Biochemist: A valine on one of the target's helices sits against a leucine and an isoleucine from the binder, while its backbone takes a hydrogen bond. The target is a transcriptional regulator with an XRE-family HTH domain, and the design is a 94-residue minibinder.

The target's sequence is MPERSELPESQESIGRRLRETREAFNLSPREFYEVVGFSKTQLENYEAGRRLMKPAMAVLVINAFPAAKLDFNWLYHGDLAGTSHDFATRIIARRRSERAA

The starting binder is MRSPESRAALRQAERAIRILVRKAREEFGGVEFPSIEAFIDALVEAFRSRGLLDARSARRVRRRLVRRAREGASRDELYEFVLRELLRIARAAA

A model of the two together, with the target as the first chain:
């Protein structure tokens, strides 16, 4: 069976997309958790996939960057379709850059 | 704006705006720009790239900042103007 961590809804995949979101905004971990309202430990655990980010915590991310139109489909399922064109473009560009490296 | 959820979302957006305007003051402090328009472009882009302005709002905010600069606003005053504009946009969207 495929590794559970590779599923879009896995804690690892959700944490990776949270990191990608932060990096797309060019924010350090500290800047990001301050803006969103996480503790340092919460952000570290979410990005590492050690804890599941619950929907109430995902709402803090969504609300902090309203023009990006972040949503649960992006954070939990990896679907960019509902996000802003600017945000989606930044994610795609960063992923392409990481693959080319 | 009347629901608890809408007020919470607005407070979160206002928190993000205040933190990110302070970050911009720190990032651009002491940086020389070839013109006041170049400073305004960098400032607006910082907020567009961080999901605080969409493309249309970024163009409008840019125009308003340029107008204020032509009326004699200092860079310090432009930070205050952009803070007020970002808050206005967030409040109108709530």
């Amino acid at each position: 069976m495929p590794e559970r961590s590779e599923l879009p809804e896995s804690q690892e995949s959700i944490g990776r997309r949270l990191r990608e979101t932060r990096e797309a905004f060019n924010l350090s971990p500290r800047e990001f958790y301050e803006v969103v309202g996480f503790s340092k430990t919460q952000l570290e655990n979410y990005e590492a996939g050690r804890r599941l980010m619950k929907p109430a915590m995902a709402v803090l991310v969504i609300n902090a960057f309203p023009a990006a139109k972040l949503d649960f489909n992006w954070l939990y399922h990896g679907d960019l379709a509902g996000t802003s064109h600017d945000f989606a473009t930044r994610i795609i560009a960063r992923r392409r850059s990481e693959r080319a490296a | 704006m009347r629901s608890p959820e809408s007020r919470a979302a607005l407070r979160q957006a206002e928190r993000a705006i205040r933190i990110l305007v302070r970050k911009a003051r720190e990032e651009f402090g002491g940086v020389e720009f070839p013109s006041i328009e170049a400073f305004i472009d960098a400032l607006v882009e910082a907020f567009r790239s961080r999901g605080l302005l969409d493309a249309r709002s970024a163009r409008r905010v840019r125009r308003r900042l340029v107008r204020r600069a032509r009326e004699g606003a200092s860079r310090d005053e432009l930070y205050e103007f952009v803070l007020r504009e970002l808050l206005r946009i967030a409040r109108a969207a709530a």

How do they meet?

Structural biologist: That valine is the target's Val35. Binder helix 1 lies across it, reaching from target Asn63 and Ala64 to Glu31, while helix 2 meets target Phe25, Asn26, Leu27 and Asp86. All structures and outcomes here are computed, not measured. Each mutant is made from the best design so far, the template, and compared with it.

Biochemist: Arg88 and Ala93, in binder helix 4, make no lasting contact with the target. Do alanine in place of Arg88 and leucine in place of Ala93 make the binder stick better?

Structural biologist: Yes, predicted binding improves, and this mutant becomes the template. Neither new residue holds on to the target, so direct contacts don't explain the gain. Elsewhere, binder Ala16 settles against target Val35, and binder Gln12 leaves target Asn63 and Ala64, moving a hydrogen bond from the backbone of Val36 to that of Glu34.

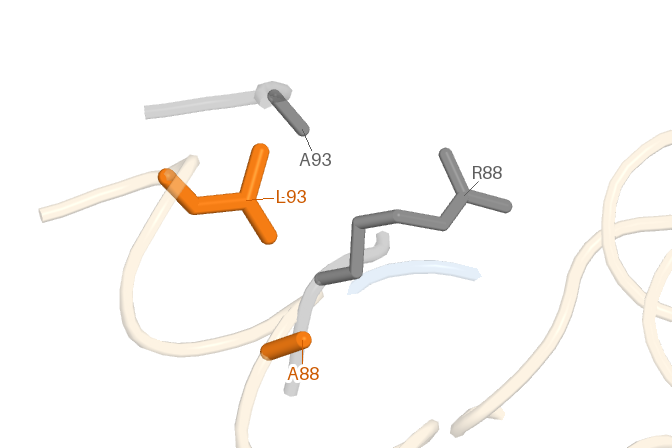
Alanine in place of Arg88 and leucine in place of Ala93, with old side chains gray and new ones orange; target residues, otherwise blue, are too distant to appear. Throughout, dashed lines are the polar contacts of just the one model drawn; the description keeps to bonds found in a majority of the models.

Biochemist: Binder Lys23, in helix 1, rests on target Leu27 and forms a salt bridge with Glu31; Ala46, in helix 2, has no regular partner. Where does a mutant with arginine in place of Lys23 and asparagine in place of Ala46 stand?

Structural biologist: Level with the template in predicted binding, so neither substitution is kept. The binder shifts, and Arg23 pairs with target Glu31 and Glu34 but also nears the target's Arg30. Repulsion may offset the added attraction.

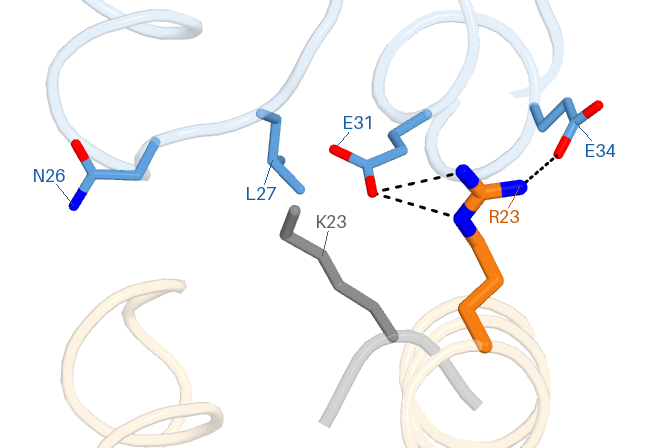
Arginine in place of Lys23, with target Leu27, Glu31 and Glu34.

Biochemist: How would that same arginine change engagement alongside asparagine in place of Asp54, a binder loop residue that grazes target Ala67?

Structural biologist: The pair weakens modelled engagement. Arg23 makes the same contacts as before, and Asn54 only brushes target Ala67 and Asp86. Losing the aspartate may be the cost, though the contacts don't show why.

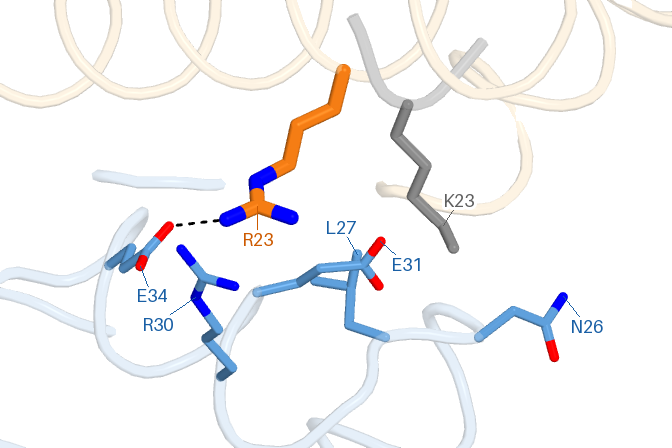
Arginine in place of Lys23, with target Arg30, Glu31 and Glu34.

Biochemist: True or false: arginine in place of Lys23 would favor binding together with leucine in place of Gly29, a binder loop residue with no stable target contact.

Structural biologist: False; they are predicted to disfavor it. Arg23 pairs with target Glu31 alone, and Leu29 finds no partner. The loop may need a backbone shape that glycine adopts more easily.

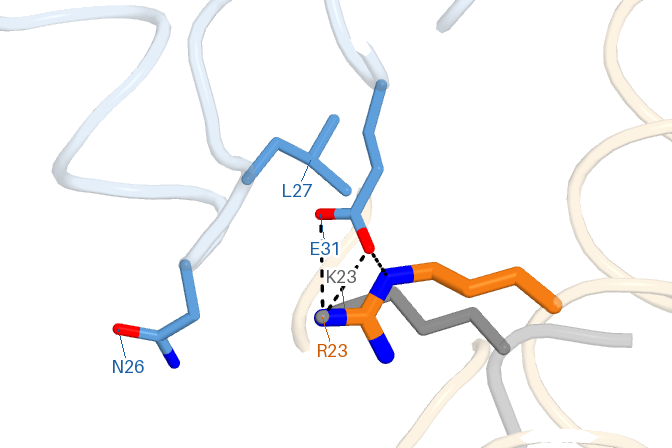
Arginine in place of Lys23, with target Asn26, Leu27 and Glu31.

Biochemist: Binder Ser49, in helix 2, skims target Ala24, Phe25, Asp86 and Arg90, and loop residue Leu53 skims target Ala67. With methionine in place of Ser49 and tyrosine in place of Leu53, how does the binder compare?

Structural biologist: It is expected to bind far worse than the template. Met49 lies against target Phe25, Asn26 and Arg90, while Tyr53 stays peripheral. The added contact doesn't explain the loss; perhaps one of these positions tolerates bulk poorly.

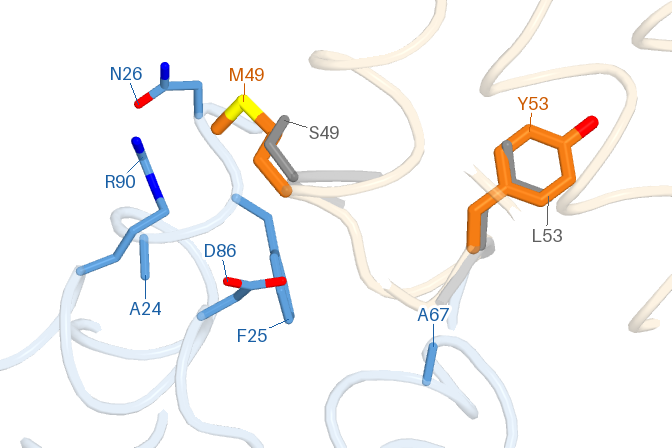
Methionine in place of Ser49 and tyrosine in place of Leu53, with target Phe25, Asn26, Ala67 and Arg90.

Biochemist: In binder helix 2, Arg48 forms a salt bridge with target Asp86. Arg50 hydrogen-bonds to the backbone of target Phe25 and Asn26 and leans on Phe25 and Leu27. Do histidine in place of Arg48 and glutamate in place of Arg50 reduce affinity?

Structural biologist: Yes, predicted affinity falls sharply. The binder shifts, His48 hydrogen-bonds to target Asp86 and Arg90, and Glu50 retains only Leu27. Glutamate's side chain cannot donate hydrogen bonds to backbone carbonyls, which may matter, as may the lost salt bridge.

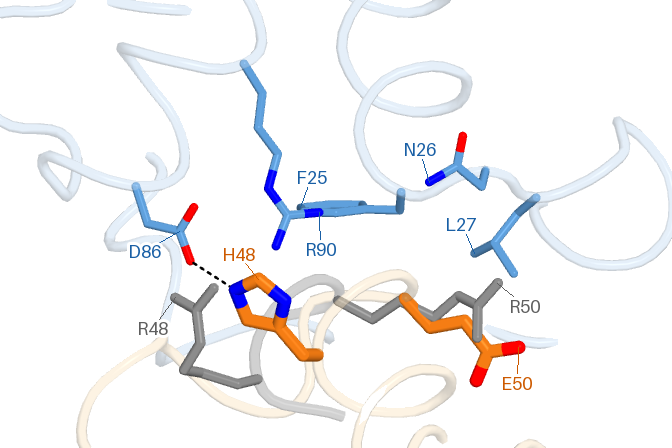
Histidine in place of Arg48 and glutamate in place of Arg50, with target Phe25, Leu27, Asp86 and Arg90.

Biochemist: In binder helix 1, Ile19 covers target Glu34 and Val35, and Arg22 just reaches Glu34. Do glutamate in place of Ile19 and tyrosine in place of Arg22 make it stick better?

Structural biologist: No, computed binding is much worse, and the binder cannot be placed reliably. Putting a negative charge beside a valine and a glutamate while removing a nearby positive one is plausibly unfavorable.

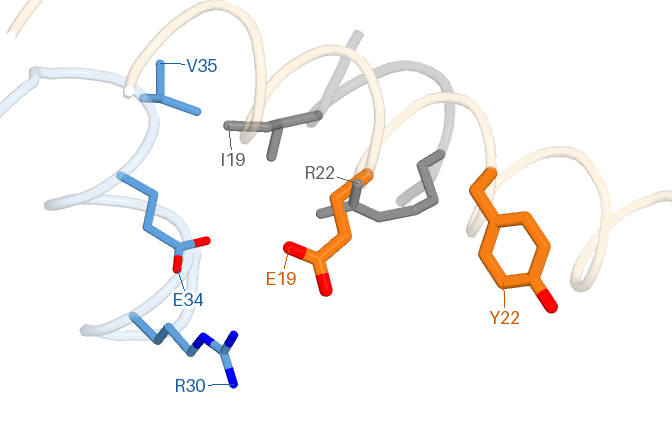
Glutamate in place of Ile19 and tyrosine in place of Arg22, with target Arg30, Glu34 and Val35.

Biochemist: Binder Gln12, in helix 1, hydrogen-bonds to the backbone of target Glu34 and Val35 and touches Val36; Lys23 still pairs with target Glu31. Where do asparagine in place of Gln12 and histidine in place of Lys23 leave us?

Structural biologist: Behind the template in the predictions. The binder moves, with Asn12 against target Asn63 and His23 touching Glu31 and hydrogen-bonding to Glu34. These shorter side chains probably fail to make up for the lost backbone bonds and salt bridge.

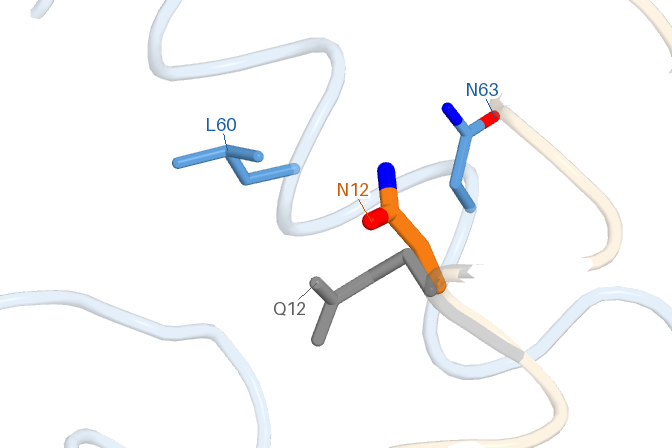
Asparagine in place of Gln12, with target Leu60 and Asn63 and the old binder overlaid on the new pose.

Biochemist: Binder loop residue Leu52 lightly touches target Ala64, Pro66 and Ala67; Ile89, in helix 4, has no lasting target contact. How would methionine in place of Leu52 and alanine in place of Ile89 change engagement?

Structural biologist: They weaken predicted engagement. Met52 remains a glancing contact, and binder Ser49 gains a backbone hydrogen bond to target Arg90. Neither explains the decline, but trimming Ile89 might loosen the binder's own packing.

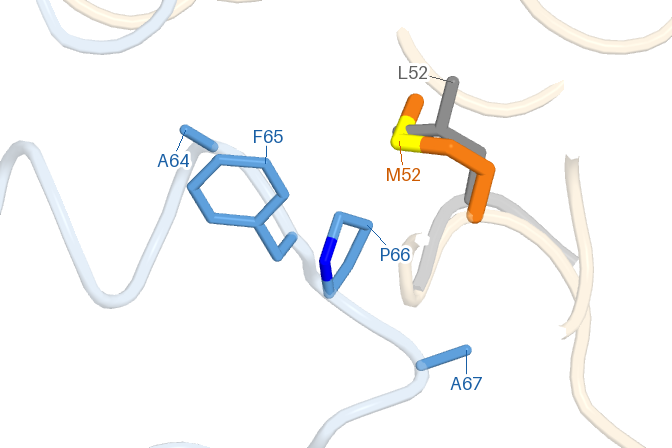
Methionine in place of Leu52, with target Ala64, Phe65, Pro66 and Ala67.

Biochemist: Binder Arg15 hydrogen-bonds to the backbone of target Glu34, a helical turn from where Ile19 meets Glu34 and Val35. True or false: leucine in place of Arg15 and phenylalanine in place of Ile19 would favor binding.

Structural biologist: False; they are expected to disfavor it strongly. Leu15 loses hold of the target, while Phe19 spreads over target Glu31, Glu34 and Val35. The missing hydrogen bond, a large ring among acidic residues, or both could be responsible.

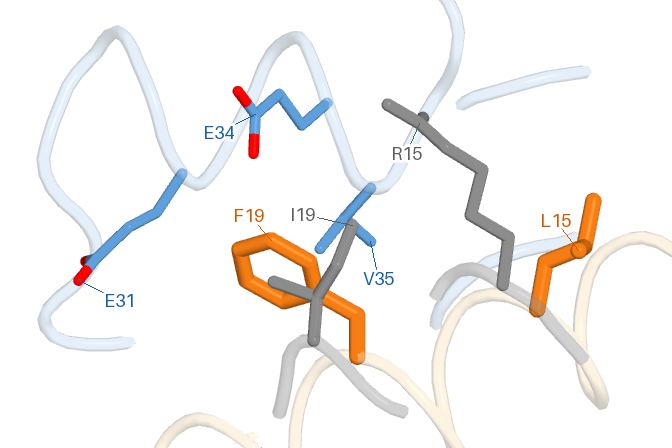
Leucine in place of Arg15 and phenylalanine in place of Ile19, with target Glu31, Glu34 and Val35.

Biochemist: Binder Ser49 brushes target Phe25, whose backbone Arg50 holds. Following tyrosine in place of both Ser49 and Arg50, how does the mutant compare?

Structural biologist: It is predicted to bind far worse, and no trustworthy arrangement emerges. Adjacent rings may be too bulky here, and tyrosine is unlikely to reproduce arginine's hydrogen bonding.

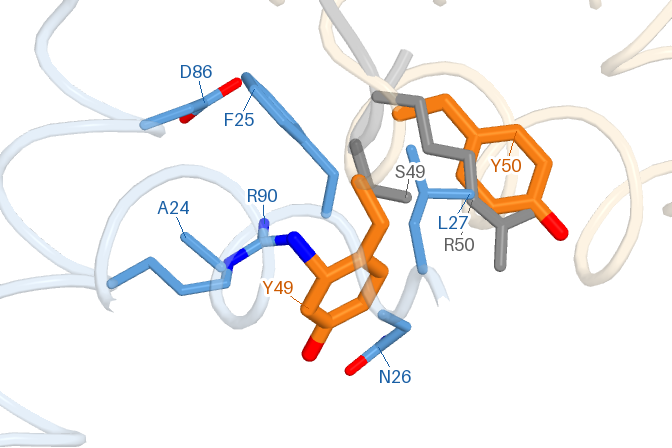
Tyrosine in place of both Ser49 and Arg50, with target Phe25, Asn26, Leu27 and Arg90.

Biochemist: Leu20, in binder helix 1, sits on target Val35, and Arg22 grazes target Glu34. Do methionine in place of Leu20 and serine in place of Arg22 reduce affinity?

Structural biologist: Yes, computed affinity drops a great deal. Met20 keeps Val35 and reaches target Phe65, but Ser22 makes no lasting contact, and binder Ile19 slips off Glu34. Arg22 may contribute more through charge or helix stability than its light contact suggests.

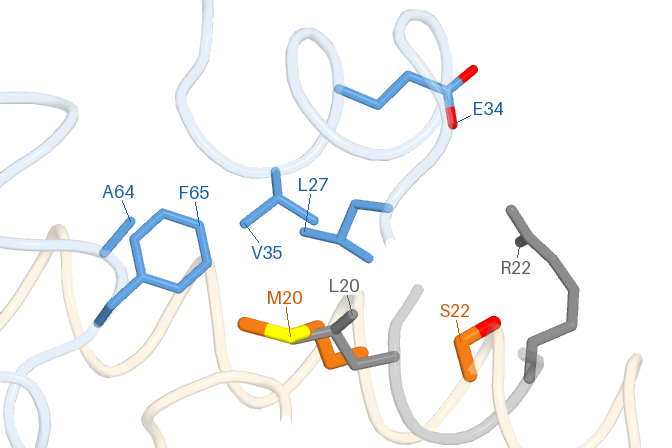
Methionine in place of Leu20 and serine in place of Arg22, with target Glu34, Val35 and Phe65.

Biochemist: Binder Gln12 holds the target's backbone at Glu34 and Val35, and Lys23 meets target Leu27 and Glu31. Do isoleucine in place of Gln12 and arginine in place of Lys23 make the binder stick better?

Structural biologist: Yes, modelled binding improves, and this becomes the template. Ile12 nestles against target Leu60, Asn63 and Ala64, and Arg23 bridges Glu31 and Glu34, though close to Arg30. The binder shifts, bringing its Ala9 onto target Asn63 and its Ala13 onto Pro66. Since the earlier Arg23 mutants bring no gain, nonpolar packing by Ile12 is a likely contributor, but it is not tested alone.

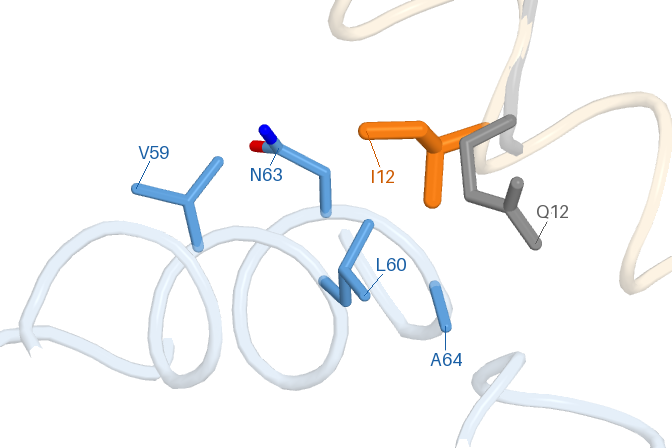
Isoleucine in place of Gln12, with target Val59, Leu60, Asn63 and Ala64 and the old binder overlaid on the new pose.

Biochemist: In this template, binder Leu93 rests on target Pro66 and Ala67, and Leu20 remains on Val35. Where does the mutant with methionine in place of Leu20 and tryptophan in place of Leu93 stand?

Structural biologist: Level in predicted binding, so the template stays. Trp93 keeps leucine's partners, and Met20 again adds target Phe65. That points toward Ser22 as the cause of the earlier loss, although the templates differ.

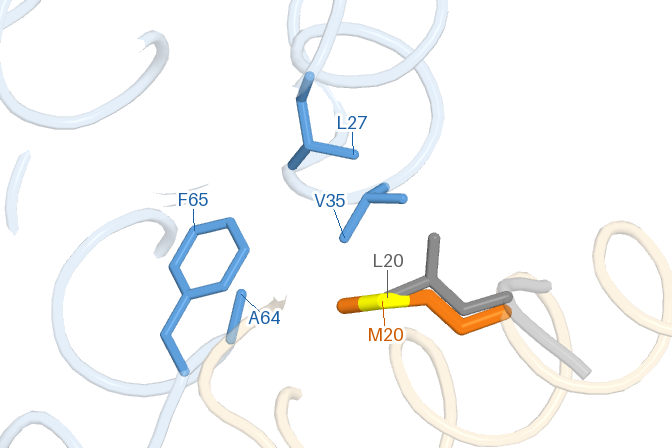
Methionine in place of Leu20, with target Leu27, Val35, Ala64 and Phe65.

Biochemist: Binder Ala16 now touches target Ala64, and Arg50 lies on target Leu27. How would glycine in place of Ala16 and glutamine in place of Arg50 change engagement?

Structural biologist: They greatly weaken predicted engagement, leaving the binder's position uncertain. Glycine removes a contacting methyl group and may destabilize helix 1, while glutamine lacks arginine's reach and charge. Either could matter.

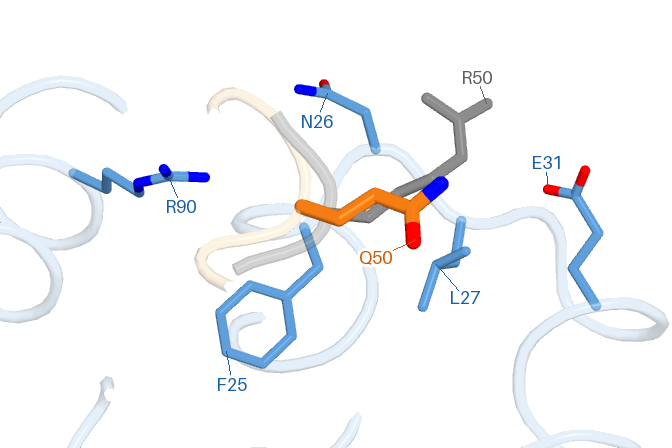
Glutamine in place of Arg50, with target Phe25, Asn26 and Leu27 and the mutant overlaid on the template's pose.

Biochemist: Binder Leu52 skims target Phe65 and Ala67; Leu87, in helix 4, has no regular target partner. True or false: methionine in place of Leu52 and lysine in place of Leu87 would favor binding.

Structural biologist: False; predicted binding is about the same, and the template stays. Met52 settles onto target Phe65, while Lys87 finds no partner. Methionine seems tolerable here, which casts some suspicion on Ala89 in the earlier pairing.

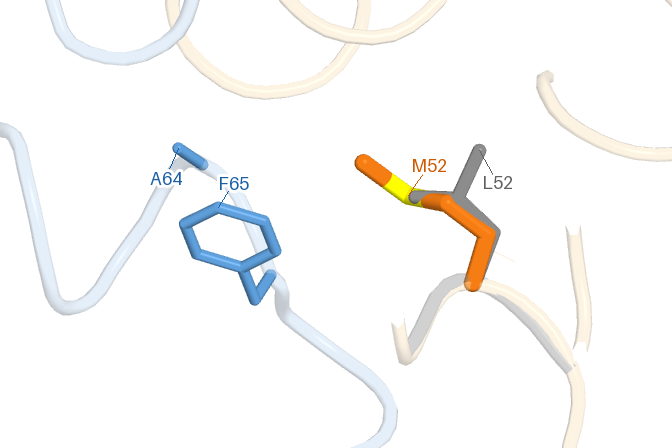
Methionine in place of Leu52, with target Ala64 and Phe65.

Biochemist: Which design comes out best overall?

Structural biologist: The one carrying Ile12, Arg23, Ala88 and Leu93. It is predicted to bind far better than the starting binder, with a confidently modelled interface.

Its sequence is MRSPESRAALRIAERAIRILVRRAREEFGGVEFPSIEAFIDALVEAFRSRGLLDARSARRVRRRLVRRAREGASRDELYEFVLRELLAIARALA

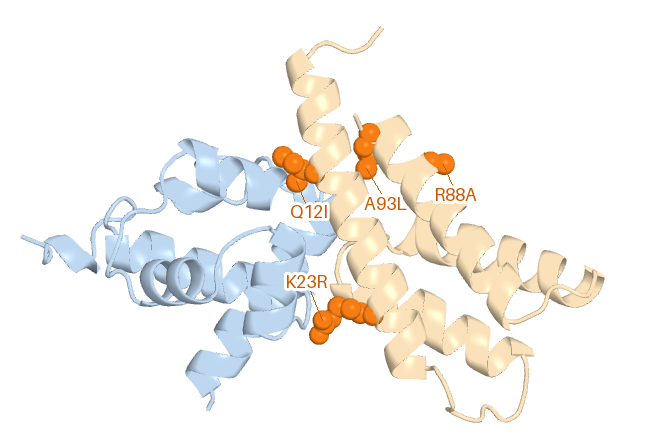
The final complex, with the target pale blue, the binder pale orange and side chains that differ from the start as orange spheres.

Biochemist: So what does this target want from a binder?

Structural biologist: The predictions favor a compact, nonpolar face on helix 1: Ile12 against target Leu60, Asn63 and Ala64, Ile19 and Leu20 on target Val35, and alanines at 9, 13 and 16 against target Asn63, Pro66 and Ala64. Positive side chains border that face, with Arg15 bonding to the target's backbone at Glu34 and Val35, Arg23 pairing with target Glu31 and Glu34, and Arg22 probably worth keeping. On helix 2 they favor a small, polar Ser49 between Arg48 and Arg50, facing target Asn26, Leu27 and Arg90. A hydrophobic residue at binder position 93 covers target Pro66 and Ala67.

Because the substitutions come in pairs, the warnings about single positions are inferences. The predictions argue against acidic or aromatic residues at binder positions 19 and 50, bulk at 49, glycine at 16, and giving up the arginines at 15, 22, 48 or 50.